The target was nucleoside triphosphate pyrophosphatase from Rickettsiales.

Target sequence: MLSNKEVLVLASSSEGRLKLLHSMQIYPDQICHPDIDETPLKDELPKSLALRLAITKAKKVSSGFSDAIIIAADTVSACGRRILPKASSDEDVMNCLKLLSGRRHRVYSAVSVLRIHQGKIEKQISKLTINIIRFKQLDESEIINYILSKEGLNKSGGCNIEGMASGFIKWMKGTVSSIIGLPLYETISLIKSIKHL

Starting minibinder sequence: MLTLEDAQEAFERADREVRRAQPGAHVMAFVERPGPGEPLVVNVYRAPPDPDEEDLELVWLGEVVLPEAMDDATIEEVAERLVEATRRLLR

The predicted pose of the binder on its target:
């Protein structure tokens, strides 16, 4: 429980991130959607993008509070330096699967924890985790079936790894929570650290 | 007028100078314009000396506001201000 008027805020509308926090018995007092421009900057590396967006989301939401601890996150899938955007069409899903088939890609999961006190940012600590997912070689029928499921639409990299795409994974390096979108180990550590100024 | 790209270039120059004088001081920055017509803000973070993929943690050191008076400044003049400000933030 936070002392005095300090609230815990999740700066994300993601149901998955909220469920992850709830699984650790962390219950944000408020959920705020950070409305920021998420466009990558020119030549921006995937890890820089994830960190910058997580940081910016926390700062944007913090301006609405006098005393708060704010948790923000961002998750970027990439193959090398190529950022894999959210798939908006069946063609996008197909292109992502063809790119990832038989290869590995990275999921950069950033978290930023910010403490604002008396209307001023007192401390902000951010951490990037890097996760690796290796797909098996996919045949055409597997790609077609996945497209027909519509499961990859609106997903970074065209895949929902908690669904049918879990059957494509040969191995992973990293943590489940980071790949879903909130690195719980790091998040809990940062919350404890930011409370001990 | 001073752009995000100009301020980013200025910080890269400042970072090199700060690191030359203090090789263990590794920083990163993200430049933003908080709103239309507002001055650029350089947010400065302490970063690890060798940011490999597993150890990248950024700790906010503070912000440096580039006032409207610097809209006509050269990248070098902005960099000089950023060196001074970054050194102060690192103390």
């Amino acid at each position: 429980m936070l002392s005095n008027k300090e609230v815990l805020v999740l700066a994300s509308s993601s149901e998955g991130r909220l469920k992850l926090l709830h699984s650790m018995q962390i219950y944000p007092d408020q959920i705020c959607h950070p409305d920021i421009d998420e466009t990558p900057l020119k030549d921006e590396l995937p890890k820089s993008l994830a960190l910058r967006l997580a940081i910016t989301k926390a700062k944007k939401v913090s301006s609405g509070f006098s005393d708060a601890i704010i948790i923000a996150a961002d998750t970027v899938s990439a193959c090398g330096r190529r950022i894999l955007p959210k798939a908006s069409s069946d063609e996008d899903v197909m292109n992502c699967l063809k790119l990832l088939s038989g290869r590995r890609h990275r999921v950069y999961s950033a978290v930023s924890v910010l403490r604002i006190h008396q209307g001023k940012i007192e401390k902000q600590i951010s951490k990037l985790t890097i996760n690796i997912i290796r797909f098996k070689q996919l045949d055409e029928s597997e790609i077609i079936n996945y497209i027909l499921s519509k499961e990859g639409l609106n997903k970074s990299g065209g895949c929902n790894i908690e669904g049918m795409a879990s059957g494509f994974i040969k191995w992973m390096k990293g943590t489940v929570s980071s790949i879903i979108g909130l690195p719980l180990y790091e998040t809990i550590s940062l919350i404890k650290s930011i409370k001990h100024l | 007028m001073l752009t995000l790209e100009d301020a980013q270039e200025a910080f890269e120059r400042a970072d090199r100078e700060v690191r030359r004088a203090q090789p263990g001081a590794h920083v990163m920055a993200f430049v933003e314009r908080p709103g239309p017509g507002e001055p650029l803000v350089v947010n400065v973070y302490r970063a690890p000396p060798d940011p490999d993929e597993e150890d990248l943690e950024l700790v906010w050191l503070g912000e440096v506001v580039l006032p409207e008076a610097m809209d006509d400044a050269t990248i070098e003049e902005v960099a000089e201000r950023l060196v001074e400000a970054t050194r102060r933030l690192l103390r």

All structures and outcomes here were computed rather than measured, with each substitution judged by its modelled interface.

The first variant, E32Q, left predicted binding unchanged, so the starting design remained the incumbent, the best design so far. Glu32, on the binder's first strand, had formed a salt bridge with target Lys59, whereas glutamine only grazed Lys59 and Thr56. The salt bridges of binder Glu54 and Glu63 also disappeared, suggesting that none of these charge pairs was essential.

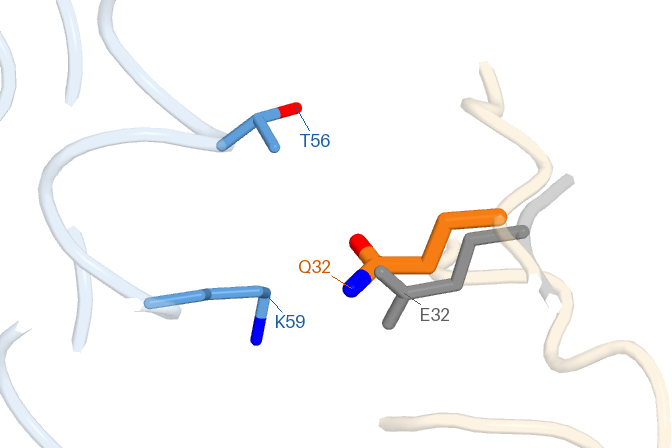
E32Q is shown with the old side chain in gray, the new one in orange, and target Thr56 and Lys59 in blue. In every panel, a dashed line is a polar contact in that particular model; a bond that most other predictions lack is treated as absent in the text.

E32K brought a large predicted loss, and the binder could no longer be placed reliably. Since neutral glutamine had been tolerated, the likely problem was the positive charge introduced beside target Lys59.

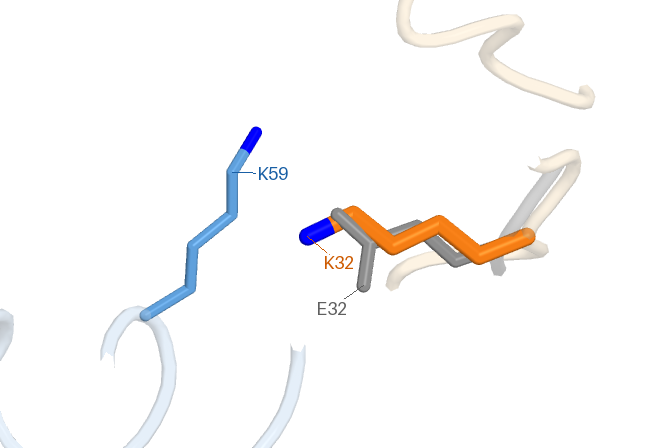
E32K is shown with target Lys59.

Together, E32L, N43V and P51V were predicted to be damaging. Binder Glu32 and second-strand Asn43 had both made polar contacts with target Lys59, while loop residue Pro51 had only brushed target Lys47. Hydrophobic replacements may have left Lys59 short of partners, but the pose was uncertain and no single substitution could be blamed.

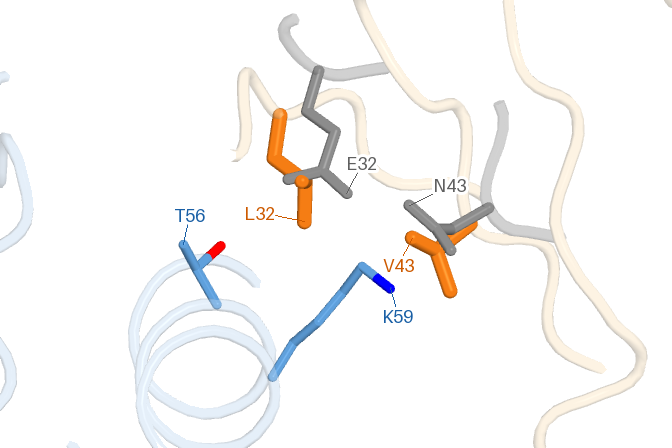
E32L and N43V appear with target Thr56 and Lys59.

E53F was predicted to be tolerated. In a binder loop, Glu53 had paired with target Arg106 and rested against Ile130, while phenylalanine found no lasting contact. Those interactions were apparently dispensable.

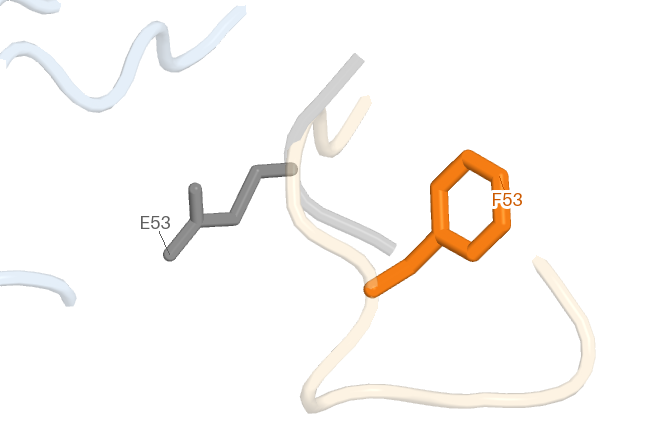
E53F is shown with the old binder laid onto the new pose and no target residue near enough to draw.

With E57F, predicted binding was again unchanged. This third-strand position lost its salt bridge to target Lys127 but still lay against Ile125 and Lys127, so packing without the charge seemed sufficient.

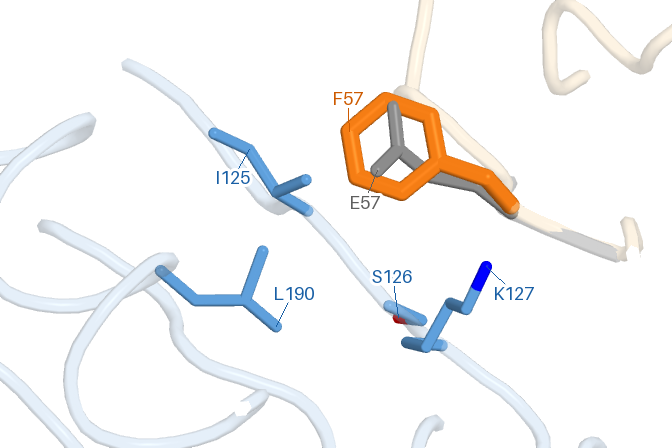
E57F is drawn with target Ile125, Ser126, Lys127 and Leu190.

E63Y reduced predicted binding. Glu63, on the binder's third strand, had formed a salt bridge with target Lys59, and the tyrosine variant had no dependable pose. That bridge had vanished harmlessly with E32Q, so the bulky ring may have mattered more than the missing charge.

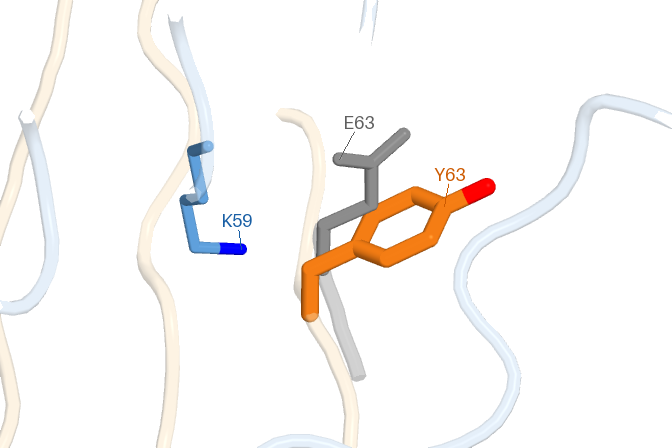
E63Y appears with target Lys59.

L58E produced neither a predicted gain nor a loss. Binder Leu58, on the third strand, had packed against target Leu51 and made a backbone hydrogen bond with Ser126. Glutamate instead paired with target Arg104 and Arg106 in a different pose, so the tie did not show that the original site accepted a charge.

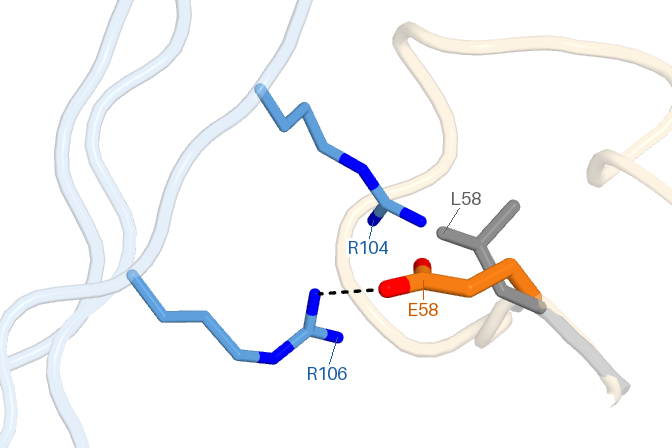
L58E is shown with target Arg104 and Arg106, the old binder laid onto the new pose.

The combination of E54P, L58V and V59R was predicted to be tolerated. The loop proline gave up a salt bridge to target Lys173, while binder Val58 preserved leucine's packing and backbone bond. Binder Arg59 leaned on target Ile125, which valine had only skimmed, but approached the like-charged Lys123. These effects may have been small or may have cancelled.

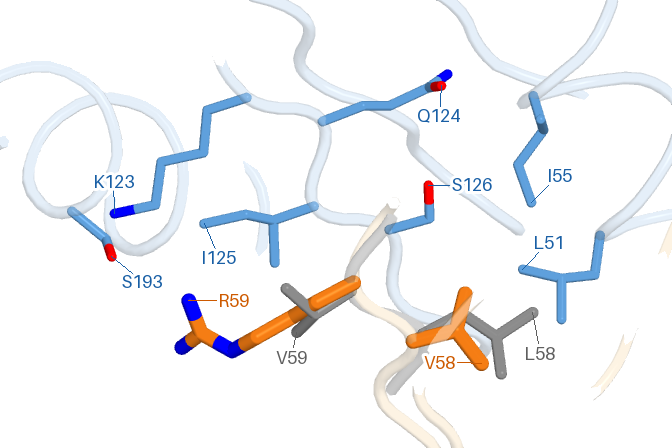
L58V and V59R appear with target residues including Leu51, Lys123, Ile125 and Ser126.

E54P alone also left predicted binding unchanged. Proline made only glancing contact with target Leu128 and Thr129, and binder Asp55 came near the similarly charged target Glu186. The lost bridge to target Lys173 again looked unimportant.

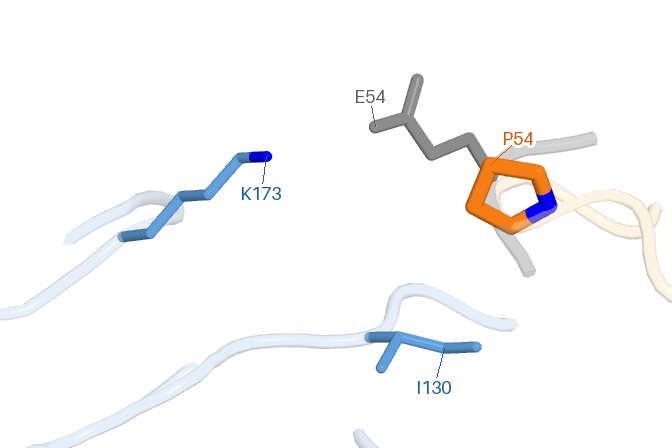
E54P is drawn with target Ile130 and Lys173.

A variant carrying F30E, L56E and E57D was predicted to be severely damaging and gave no trustworthy pose. On the binder, first-strand Phe30 had covered target Arg52 and Ile55, third-strand Leu56 had touched target Leu51 and Leu128, and Glu57 had paired with target Lys127. Putting carboxylates on a largely hydrophobic patch was a plausible cause, though the substitutions were not separated.

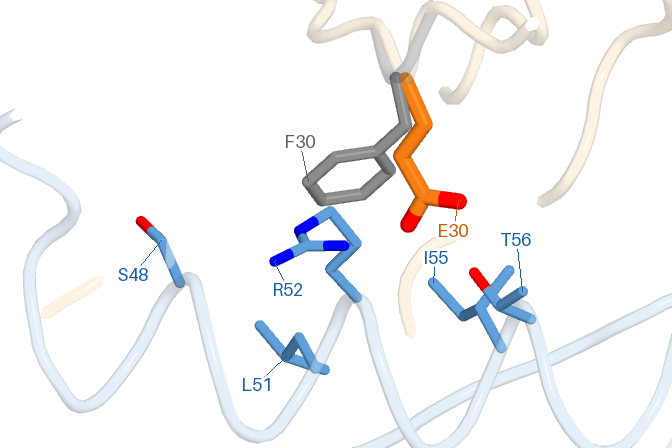
F30E is laid onto the earlier design's pose, with target Ser48, Leu51, Arg52, Ile55 and Thr56.

L58P sharply reduced predicted binding, leaving the binder's placement uncertain. Proline lacks an amide hydrogen and fits poorly within a strand, so it probably disrupted the backbone pairing that leucine had made with target Ser126.

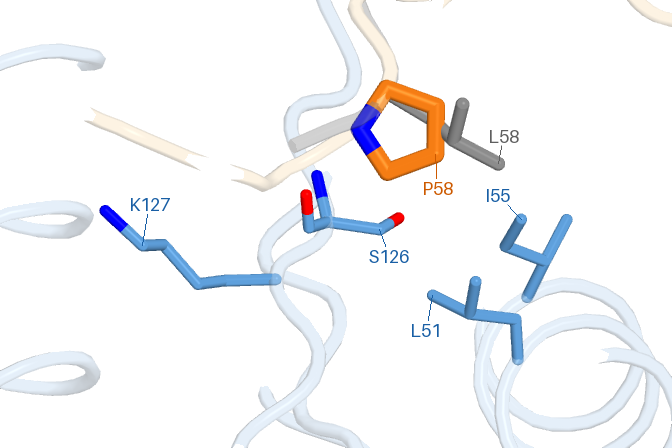
L58P is laid onto the earlier design's pose, with target Leu51, Ile55, Ser126 and Lys127.

L58R gave a predicted loss, again without a reliable pose. Arginine was presumably a poor replacement for leucine against target Leu51, and unlike glutamate it could not form alternative salt bridges with the target's arginines.

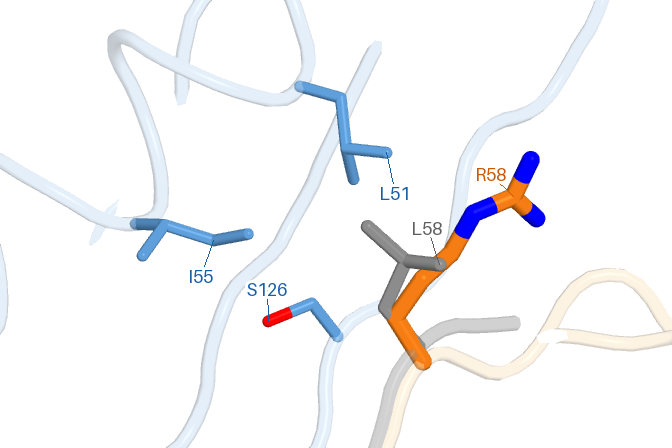
L58R appears with target Leu51, Ile55 and Ser126.

L58Y was predicted to be advantageous and became the incumbent. Tyrosine kept the packing against target Leu51 and the backbone bond to Ser126. Binder Met28 now reached target Leu51, binder Leu56 exchanged that residue for target Ile130, and binder Glu54 lost its salt bridge. The aromatic ring may have filled this hydrophobic surface better.

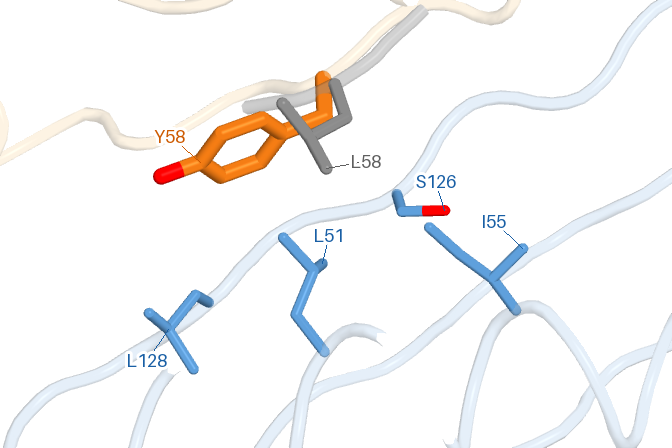
L58Y appears with target Leu51, Ile55, Ser126 and Leu128.

Adding E32K, L56Q and V59T to that incumbent caused a large predicted loss. Binder Lys32 had no stable contact in place of the bridge to target Lys59. Binder Gln56 held on to target Leu128 but lost Ile130, and binder Thr59 stayed as peripheral as valine. E32K was the main suspect given its earlier result, though the others could have contributed.

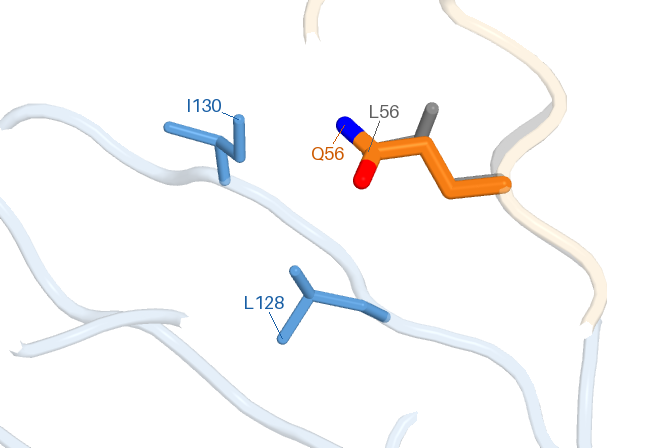
L56Q is shown with target Leu128 and Ile130.

F30D, E32D and E57R together reduced predicted binding. Binder Phe30 had packed against target Leu51, Arg52 and Ile55, whereas Asp30 paired with target Lys59, which also gained a hydrogen bond from binder Tyr45. Binder Asp32 lost steady contact, and Arg57 kept its packing without the bridge to target Lys127. The new polar contacts apparently could not repay these losses, of which the aromatic packing may have been the largest.

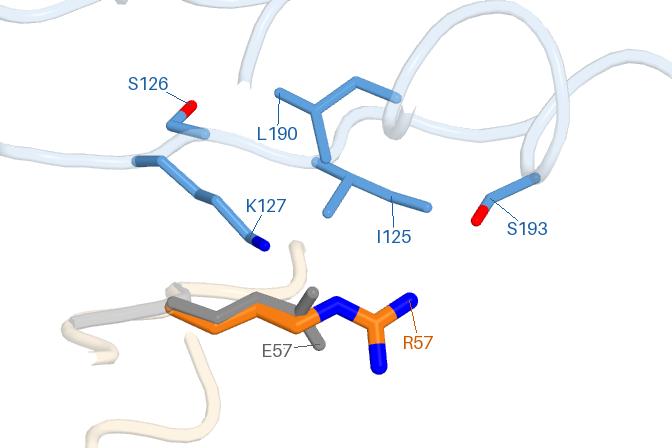
E57R is drawn with target residues including Ile125, Ser126 and Lys127.

Y45V yielded a predicted gain and joined L58Y in the incumbent. Tyrosine on the binder's second strand had pressed against target Ile55, which valine hardly reached. Elsewhere, binder Leu4 met target Leu41 and binder Glu32 met target Thr56, while the recently gained contacts of binder Met28 and Leu56 disappeared. A smaller side chain may have let the binder settle differently, but the contacts did not clearly explain the gain.

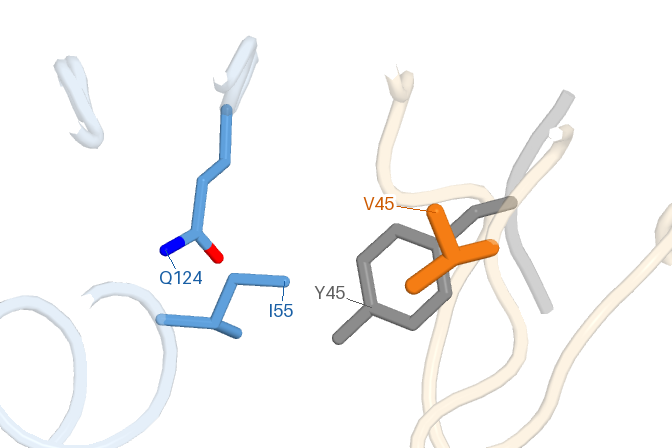
Y45V is shown with target Ile55 and Gln124.

With D15N, E32Q and E57T, predicted binding improved, and all three were carried forward. Binder Gln32 traded the salt bridge with target Lys59 for a hydrogen bond to the backbone of Thr56, against which it still packed. Binder Thr57 hydrogen-bonded to target Lys127 in place of glutamate's salt bridge and packing. Position 15, in the binder's first helix, had no persistent contact before or after. E32Q had been neutral in the starting design, and no substitution could be credited individually here.

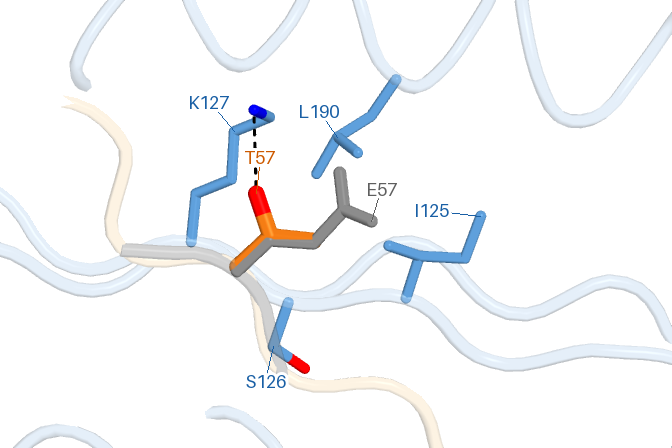
E57T appears with target Ile125, Ser126, Lys127 and Leu190.

The best design overall combined D15N, E32Q, Y45V, E57T and L58Y, with a confidently modelled interface and a large predicted gain over the start.

Final sequence: MLTLEDAQEAFERANREVRRAQPGAHVMAFVQRPGPGEPLVVNVVRAPPDPDEEDLTYVWLGEVVLPEAMDDATIEEVAERLVEATRRLLR

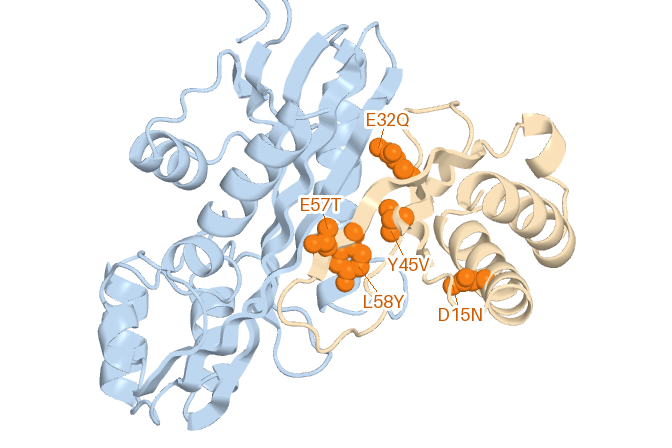
The final complex is shown with the target in pale blue, the binder in pale orange, and side chains that differ from the start as orange spheres.

The predictions favored a binder whose third strand paired with the target's, with backbone bonds from binder Leu56, Tyr58 and Trp60 to target Leu128, Ser126 and Gln124, respectively. Alongside this pairing they favored hydrophobic cover for target Leu51 and Ile55, supplied by binder Phe30 and, at Leu51, by Tyr58, the best residue tried at its position. The smaller valine did better than tyrosine at binder position 45. At the edge, binder Leu4 and Glu5 rested on the target loop around Leu41.

Near target Thr56 and Lys59, the predictions favored neutral polar or acidic side chains, as in binder Gln32, Asn43 and Glu63. Target Lys127 was met by binder Asp55 and Thr57, although position 57 was permissive and the loop salt bridges at 53 and 54 were expendable. The binder changes to avoid were lysine at 32, tyrosine at 63, proline or arginine at 58 and, on the evidence of combined substitutions only, acidic or polar replacements for Phe30 and Leu56 or hydrophobic ones at both 32 and 43.